Mutating an antibody Fv against an archaeal exosome protein

The target is an exosome protein from Archaea: MGVHGGEWRVHASAVDDIQVIEDSLAWLSGDITSVSTQKDKSALGAPMFTIISKMTAKQSIFSLGRLQSESVKQILDSGLESRIDEDKFLHLRIDLDALCRGEGEISVDKNAMVAKGRFKLEVYPGQSVNEVAMGIFEDLRDK

The starting Fv, with its heavy (HC) and light (LC) chains each numbered sequentially: VH: EVQLQESGTELVKPGASVKISCKASGYTTKYDTIHWVKQRPEQGLEWIGYIFPYKGFTKYNEKFKVKATLTADQSSSTAYMQLNSLTSEDSAVYFCKRIISPFKGEEYWGQGTTLTVSS VL: DIELTQSPSSLSASLGGKVTITCKASQDIRDHLGWYQHKPGKGPRLLIHYAVFLVPGIPSRFRGSGSGRDYSFSISNLEGGDIATYYCLQYDSKRTFGGGTKLEIK

The predicted pose of the binder on its target:
């Protein structure tokens, strides 16, 4: 409700603990089968990994529920307009170190390693994008 | 298999400080956290806080924020808890716990350190 | 801070029987609940995490259930080795133990 689906994405290198990151995204989505890892090379030929969890609408709402109560409050206090793009995607950044410790903590540090979340908002005629997004997070706070 | 060895039993006077150690042997990861738990007779278990050694982050139960200081030495795989301004209320058994994989429920506990604060 | 109310504080049961312990949180903890067994002279042992998932190596006669604020833990086919104190732990925001339940077997 409120989203069509979503995605968490982590960009990692060969020195990162890929298995821990995969486990963290499985926990975050609630579904190990949603997690895939693609191995690529940088422009200089070094191994790079993209770890992705693609989620249904139901999994997306479940996944947002993994956010810590303090992070939900931070999002509501700061407002949601700056996190929503022109295509009605809600963007979130979760601190990767916290995530690997089993904690869903929103990151505001642009230089921190993160899991990047992207959620397509479900907006019907007569609704504003911001009202839909606020409703999702108000439900998370109040539950 | 991971083993955690805590420092031995301590008998101390009121007002002093003590530093309890928790050394790991066996498998560890950079994402491990070390938690400290207080057990008083008849009062059960209380979570004190944790340290994340890789980045040096700490998180505390507010009740213990002034009482306890958590540190770690990654080179020796040892975590420490310092307790300050000791009173009889600090007499307890103190456990360390290392969480290796929170997603799989993989955690290990030390044997406990008995602290006695005698007046 | 999230409080956990664990009930009962003590139990007495017979070998082969079944016991149930409850844990109520002061707010929704979204299944972030563990159940621990603690015997004298040893560190606690995690039995169940995320409310319902049995830790590998723990017998299936231990069971967790519940959601939201209300959680339950049961032990079936009680054995002498089950004599211990049992605790719930929430880890949704920081960490809080329940008050514990002493289990005796006569």

All structures and binding changes here come from computational predictions for each variant, not from measurements.

The first trial combines HC F52Y with LC Y50V, and the variant's affinity is estimated to be close to that of the starting design, which remains the baseline. In CDR-H2, HC Y52 still rests against target D97 and R101 and adds a hydrogen bond to D97. In CDR-L2, valine gives up the tyrosine's packing and hydrogen bond with target W27, while LC H32 picks up a hydrogen bond to target R66. The gains and losses may cancel.

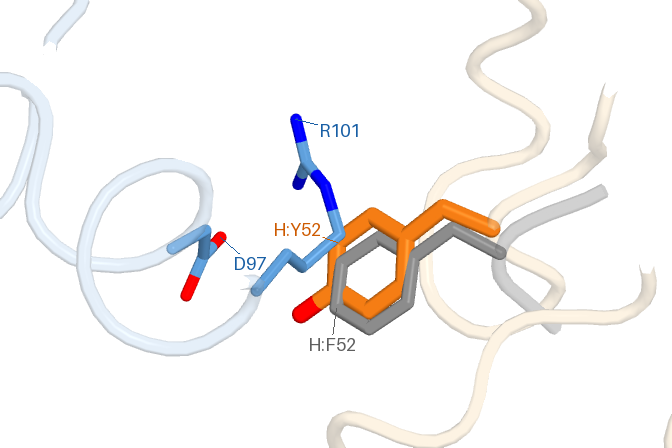
HC F52Y beside target D97 and R101, with the old side chain in gray, the new one in orange and target residues in blue. Throughout, dashed lines are the polar contacts of just the one model drawn; the description keeps to bonds found in a majority of the models.

Given HC F52N/F103W, the variant is expected to fall far short of the baseline in binding. HC F103, in CDR-H3, normally sits among target D23, S24, W27, C100 and G102. Tryptophan may be too large for that space, and asparagine removes the ring lying against target D97 and R101. The variant cannot be placed reliably, so both explanations are tentative.

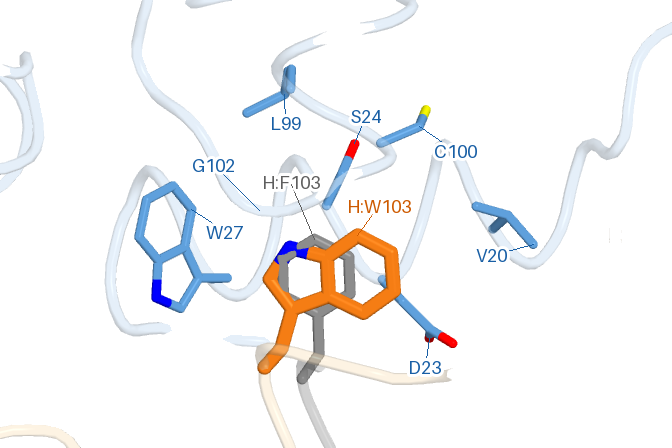
HC F103W among target D23, S24, W27, C100 and G102.

HC Y50R/F103I is predicted to be strongly affinity-reducing. In the baseline, HC Y50 of CDR-H2 hydrogen-bonds to target E103. Arginine could in principle pair with that carboxylate, but no dependable binding mode emerges. The branched isoleucine may also be a poor substitute for a flat ring beside target W27.

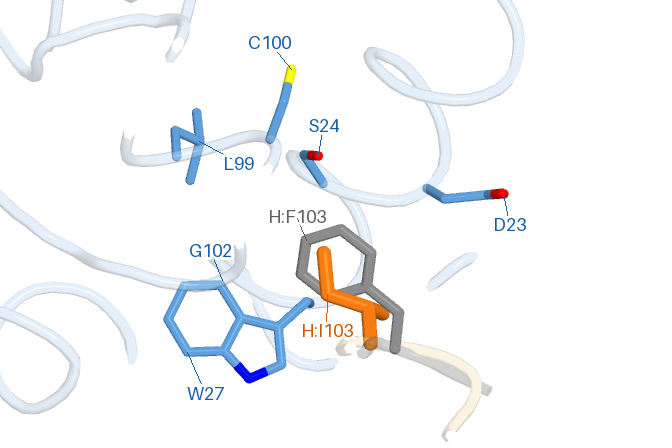
HC F103I with target D23, S24, W27 and C100.

With LC D31N/H32F, in CDR-L1, estimated affinity is far lower than the baseline's. LC D31 has no lasting contact to lose, and LC H32 only grazes target W27 and R66. The mutations remove a negative charge and make a polar ring hydrophobic, but such sparse contacts do not explain the drop, and the variant's placement is uncertain.

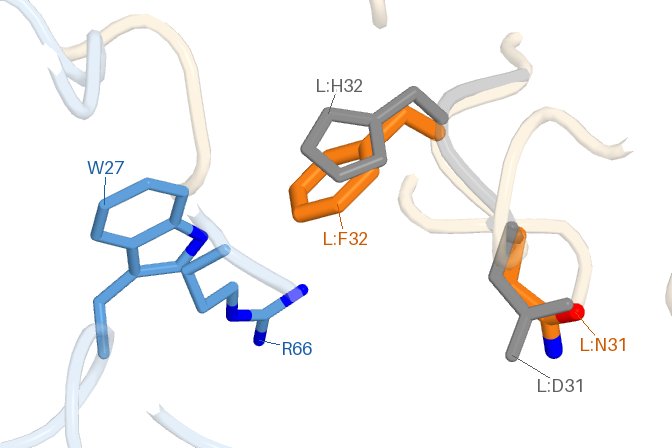
LC D31N/H32F, superimposed on the baseline pose, near target W27 and R66.

Given HC K55L/F103Y, binding is expected to be much weaker than in the baseline. Leucine cannot keep the salt bridge from HC K55, in CDR-H2, to target D97, and tyrosine brings a hydroxyl into the space occupied by HC F103, where it may lack room or a partner. With no trustworthy model of this complex, either mutation could be responsible.

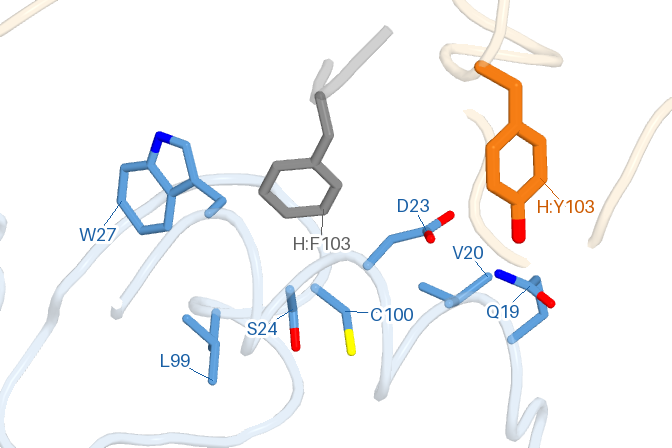
HC F103Y, overlaid on the baseline pose, with target V20, D23, S24, W27 and C100.

The prediction for HC F52Y/K104R is enhanced affinity, and this variant becomes the baseline. HC Y52 again adds a hydrogen bond to target D97 while keeping its packing. In CDR-H3, HC R104 preserves the lysine's salt bridge to target D23 and also lies against target Q19, plausibly because its guanidinium group offers a broader surface. Both mutations extend an existing interaction, and their contributions cannot be separated.

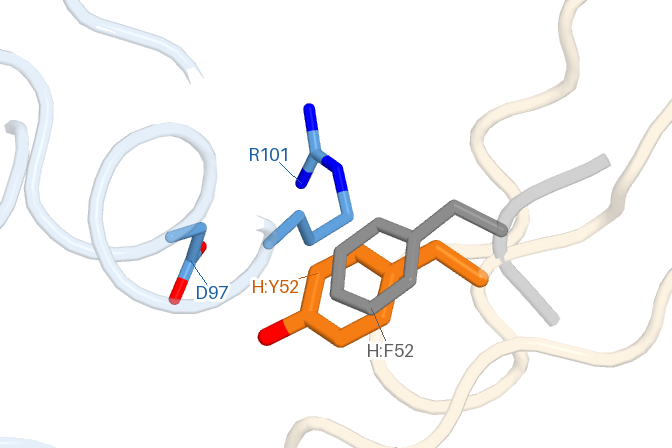
HC F52Y next to target D97 and R101.

The HC K59R/R104N variant's affinity is estimated to be far below that of the new baseline. In CDR-H2, HC R59 keeps the salt bridge to target E103 and adds one to E105, but brings its positive charge close to target R101. The short, neutral HC N104 loses hold of target Q19 and D23. That loss, the repulsion or both seem to outweigh the added ion pair.

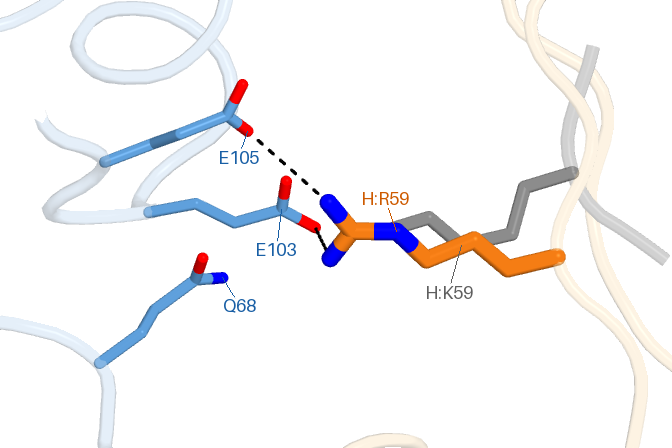
HC K59R with target Q68, E103 and E105.

Given HC K30G/P102Y, the variant is expected to bind far less well than the baseline. Glycine removes the salt bridge that HC K30, in CDR-H1, makes with target D16 in the baseline. In CDR-H3, a bulky tyrosine replaces the proline resting on target R101. Both mutations could loosen their loops, though the predicted complex is too uncertain to show what happens.

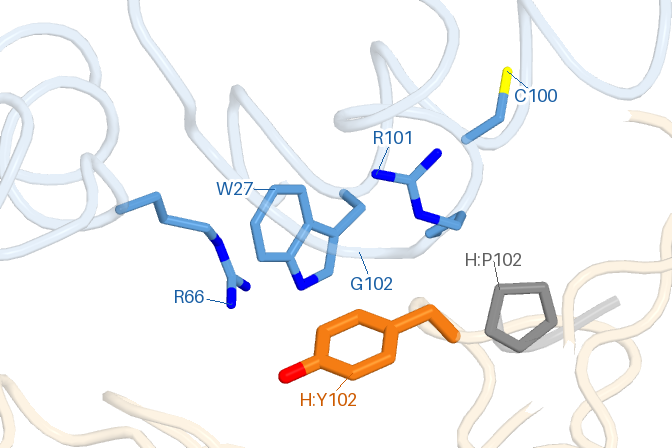
HC P102Y near target W27, R66, R101 and G102.

HC K30R/P102I is predicted to enhance affinity, and both mutations are carried forward. HC R30 now forms salt bridges with target D97 as well as D16. HC I102 only brushes target R101 and G102, where proline packed against R101, and HC Y52 no longer packs against target D97. Arginine's reach across the acidic residues is an attractive explanation, but an effect of isoleucine on the loop cannot be excluded.

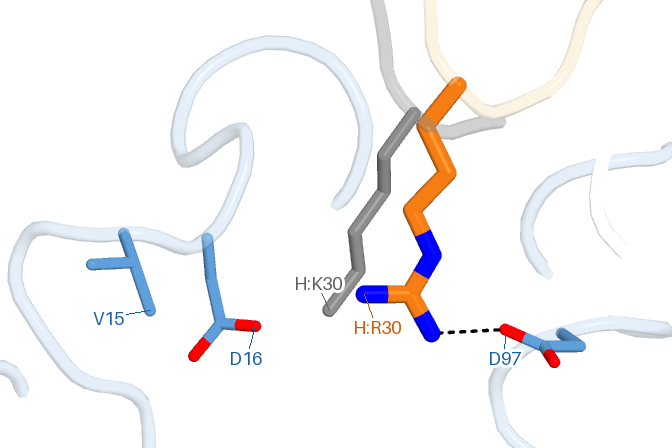
HC K30R with target V15, D16 and D97.

For LC Y50L/S93A, estimated affinity is about level with the baseline, which is retained. LC L50 still packs against target W27, without the tyrosine's hydrogen bond. In CDR-L3, alanine loses the serine's marginal contact with target E70, and elsewhere HC Y52 regains its packing against target D97. This suggests that the hydrogen bond to target W27 is dispensable.

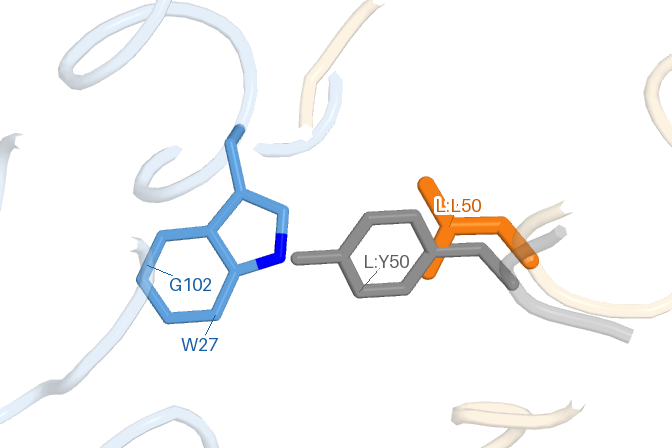
LC Y50L beside target W27 and G102.

Given HC R30K/F103R, expected binding falls far below the baseline's, and no reliable pose is found. Lysine at HC 30 previously paired with target D16 but not D97. Arginine at HC 103 puts a charge where a nonpolar ring lay against target W27 and C100. Despite the nearby target D23, burying that charge is probably costly.

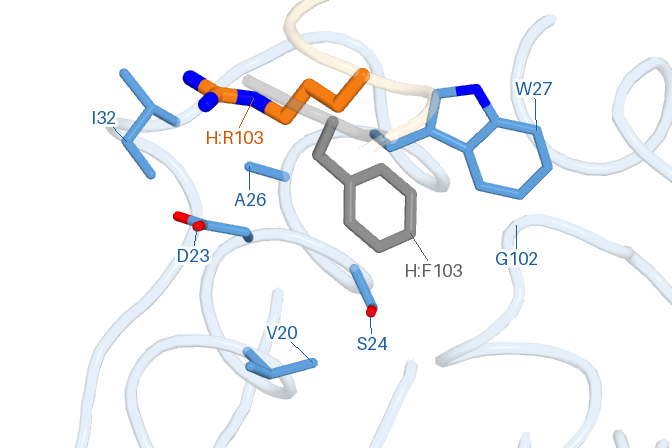
HC F103R among target V20, D23, S24, W27 and G102.

HC Y52F/F103P is predicted to reduce affinity sharply. HC Y52 now simply packs against target R101, as phenylalanine also can. Proline, however, removes the ring spanning target D23, S24, W27, C100 and G102 and constrains the CDR-H3 backbone. It is the more drastic chemical change, but the variant's contacts are unresolved and neither mutation is tested alone.

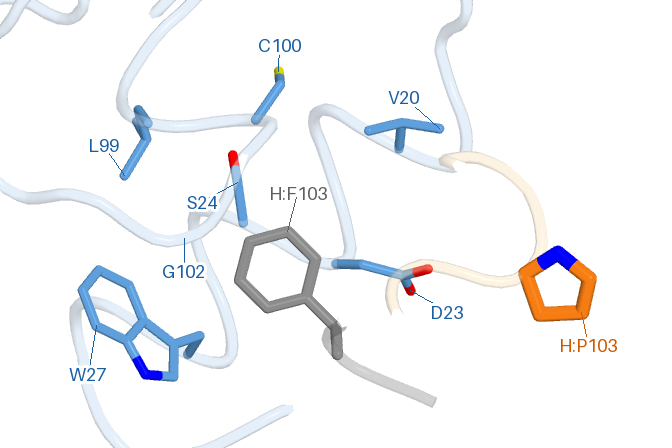
HC F103P, superimposed on the baseline pose, with target D23, S24, W27 and C100.

The variant with HC Y50H and LC R95Y has a higher estimated affinity than the baseline and replaces it. HC H50 loses the tyrosine's hydrogen bond to target E103, and LC 95, in CDR-L3, makes no persistent target contact before or after. The visible gain lies elsewhere, with HC Y31 now packing against target D17. The mutated residues' contacts do not explain the improvement, which may reflect a shift in how the loops sit.

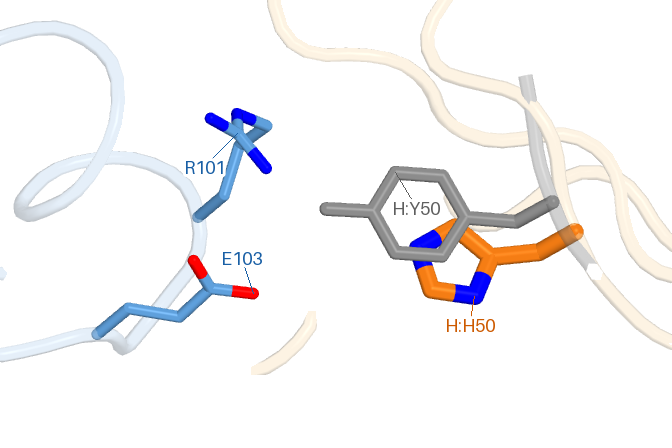
HC Y50H near target R101 and E103.

Given HC Y31W/Y52W, the variant is expected to roughly equal the baseline in binding, and the tyrosines stay. In CDR-H1, HC W31 keeps target V20, D97 and C100, trades D17 for I21 and R101, and hydrogen-bonds to D97. HC W52 covers target D97 as well as R101, and HC K59 regains a salt bridge to target E103. There appears to be room for larger rings here, but the extra contacts bring no clear benefit.

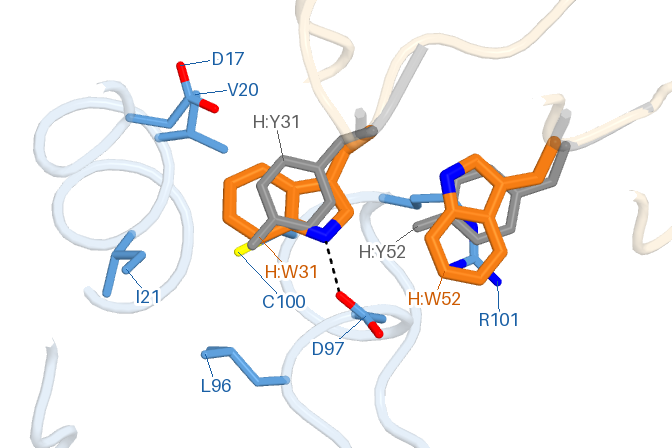
HC Y31W/Y52W with target D17, V20, I21, D97, C100 and R101.

The prediction for HC Y52F/R104K is a large loss of affinity against the baseline. HC F52 still lies against target R101, and HC K104 keeps the salt bridge to target D23 while losing the packing against Q19. That modest difference hardly accounts for the size of the drop, though the direction agrees with the earlier gain from the opposite pair of mutations.

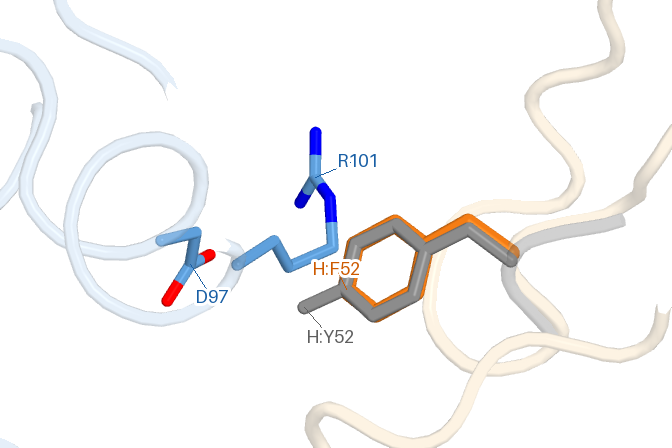
HC Y52F beside target D97 and R101.

With HC I102S and LC R30K, affinity is estimated to be much lower than the baseline's. LC R30, in CDR-L1, hydrogen-bonds to the backbone of target G65, and lysine may lack the reach or geometry to do so. HC I102 touches target R101 and G102 only lightly, but a small polar serine could alter the loop beside HC F103. The variant's position on the target is too doubtful to distinguish these ideas.

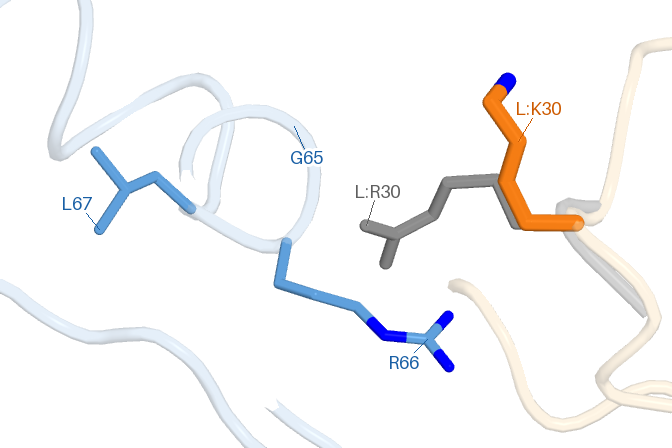
LC R30K, overlaid on the baseline pose, with target G65, R66 and L67.

The best design overall carries HC K30R/Y50H/F52Y/P102I/K104R and LC R95Y, has a confidently modelled interface, and is predicted to bind far better than the start: VH: EVQLQESGTELVKPGASVKISCKASGYTTRYDTIHWVKQRPEQGLEWIGHIYPYKGFTKYNEKFKVKATLTADQSSSTAYMQLNSLTSEDSAVYFCKRIISIFRGEEYWGQGTTLTVSS VL: DIELTQSPSSLSASLGGKVTITCKASQDIRDHLGWYQHKPGKGPRLLIHYAVFLVPGIPSRFRGSGSGRDYSFSISNLEGGDIATYYCLQYDSKYTFGGGTKLEIK

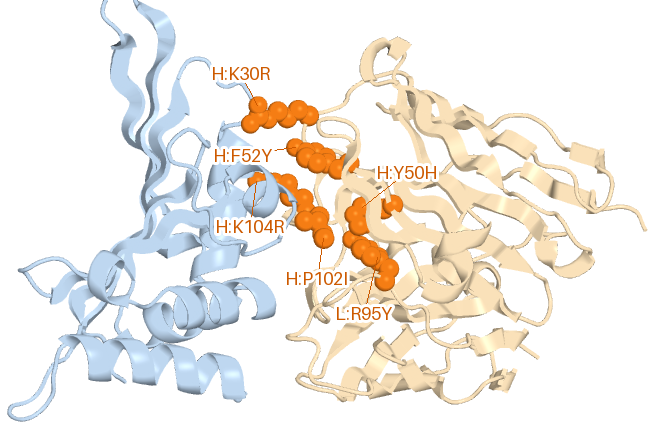
The whole final complex, with the target in pale blue, the binder in pale orange and the side chains that differ from the start as orange spheres.

Against this target, the predictions favor aromatic packing flanked by positive charges. Phenylalanine at HC 103 fits among target D23, S24, W27, C100 and G102. Tyrosine at HC 31 covers target D17, V20, D97 and C100, and tyrosine at HC 52 lies against target R101, with tryptophans tolerated when placed at both. LC Y50 packs against target W27, but this position seems more forgiving, since variants with leucine or valine hold level.

Around those rings, the favored design pairs HC R30 and HC K55 with target D97, sets HC R104 against target D23 and Q19, and uses LC R30 to reach the backbone of target G65. Arginine appears preferable to lysine at HC 30, HC 104 and LC 30, although each comparison includes a second mutation. HC H50, HC I102 and LC Y95 arrive with predicted gains but have little or no direct contact to explain them.

The clearest thing to avoid is replacing HC F103: variants with tryptophan, isoleucine, tyrosine, arginine or proline are all predicted to bind far worse, each alongside a different partner mutation. The predictions also disfavor variants that remove the positive charge at HC 30, HC 55 or HC 104, and the LC D31N/H32F result cautions against assuming that residues with little target contact are free to change.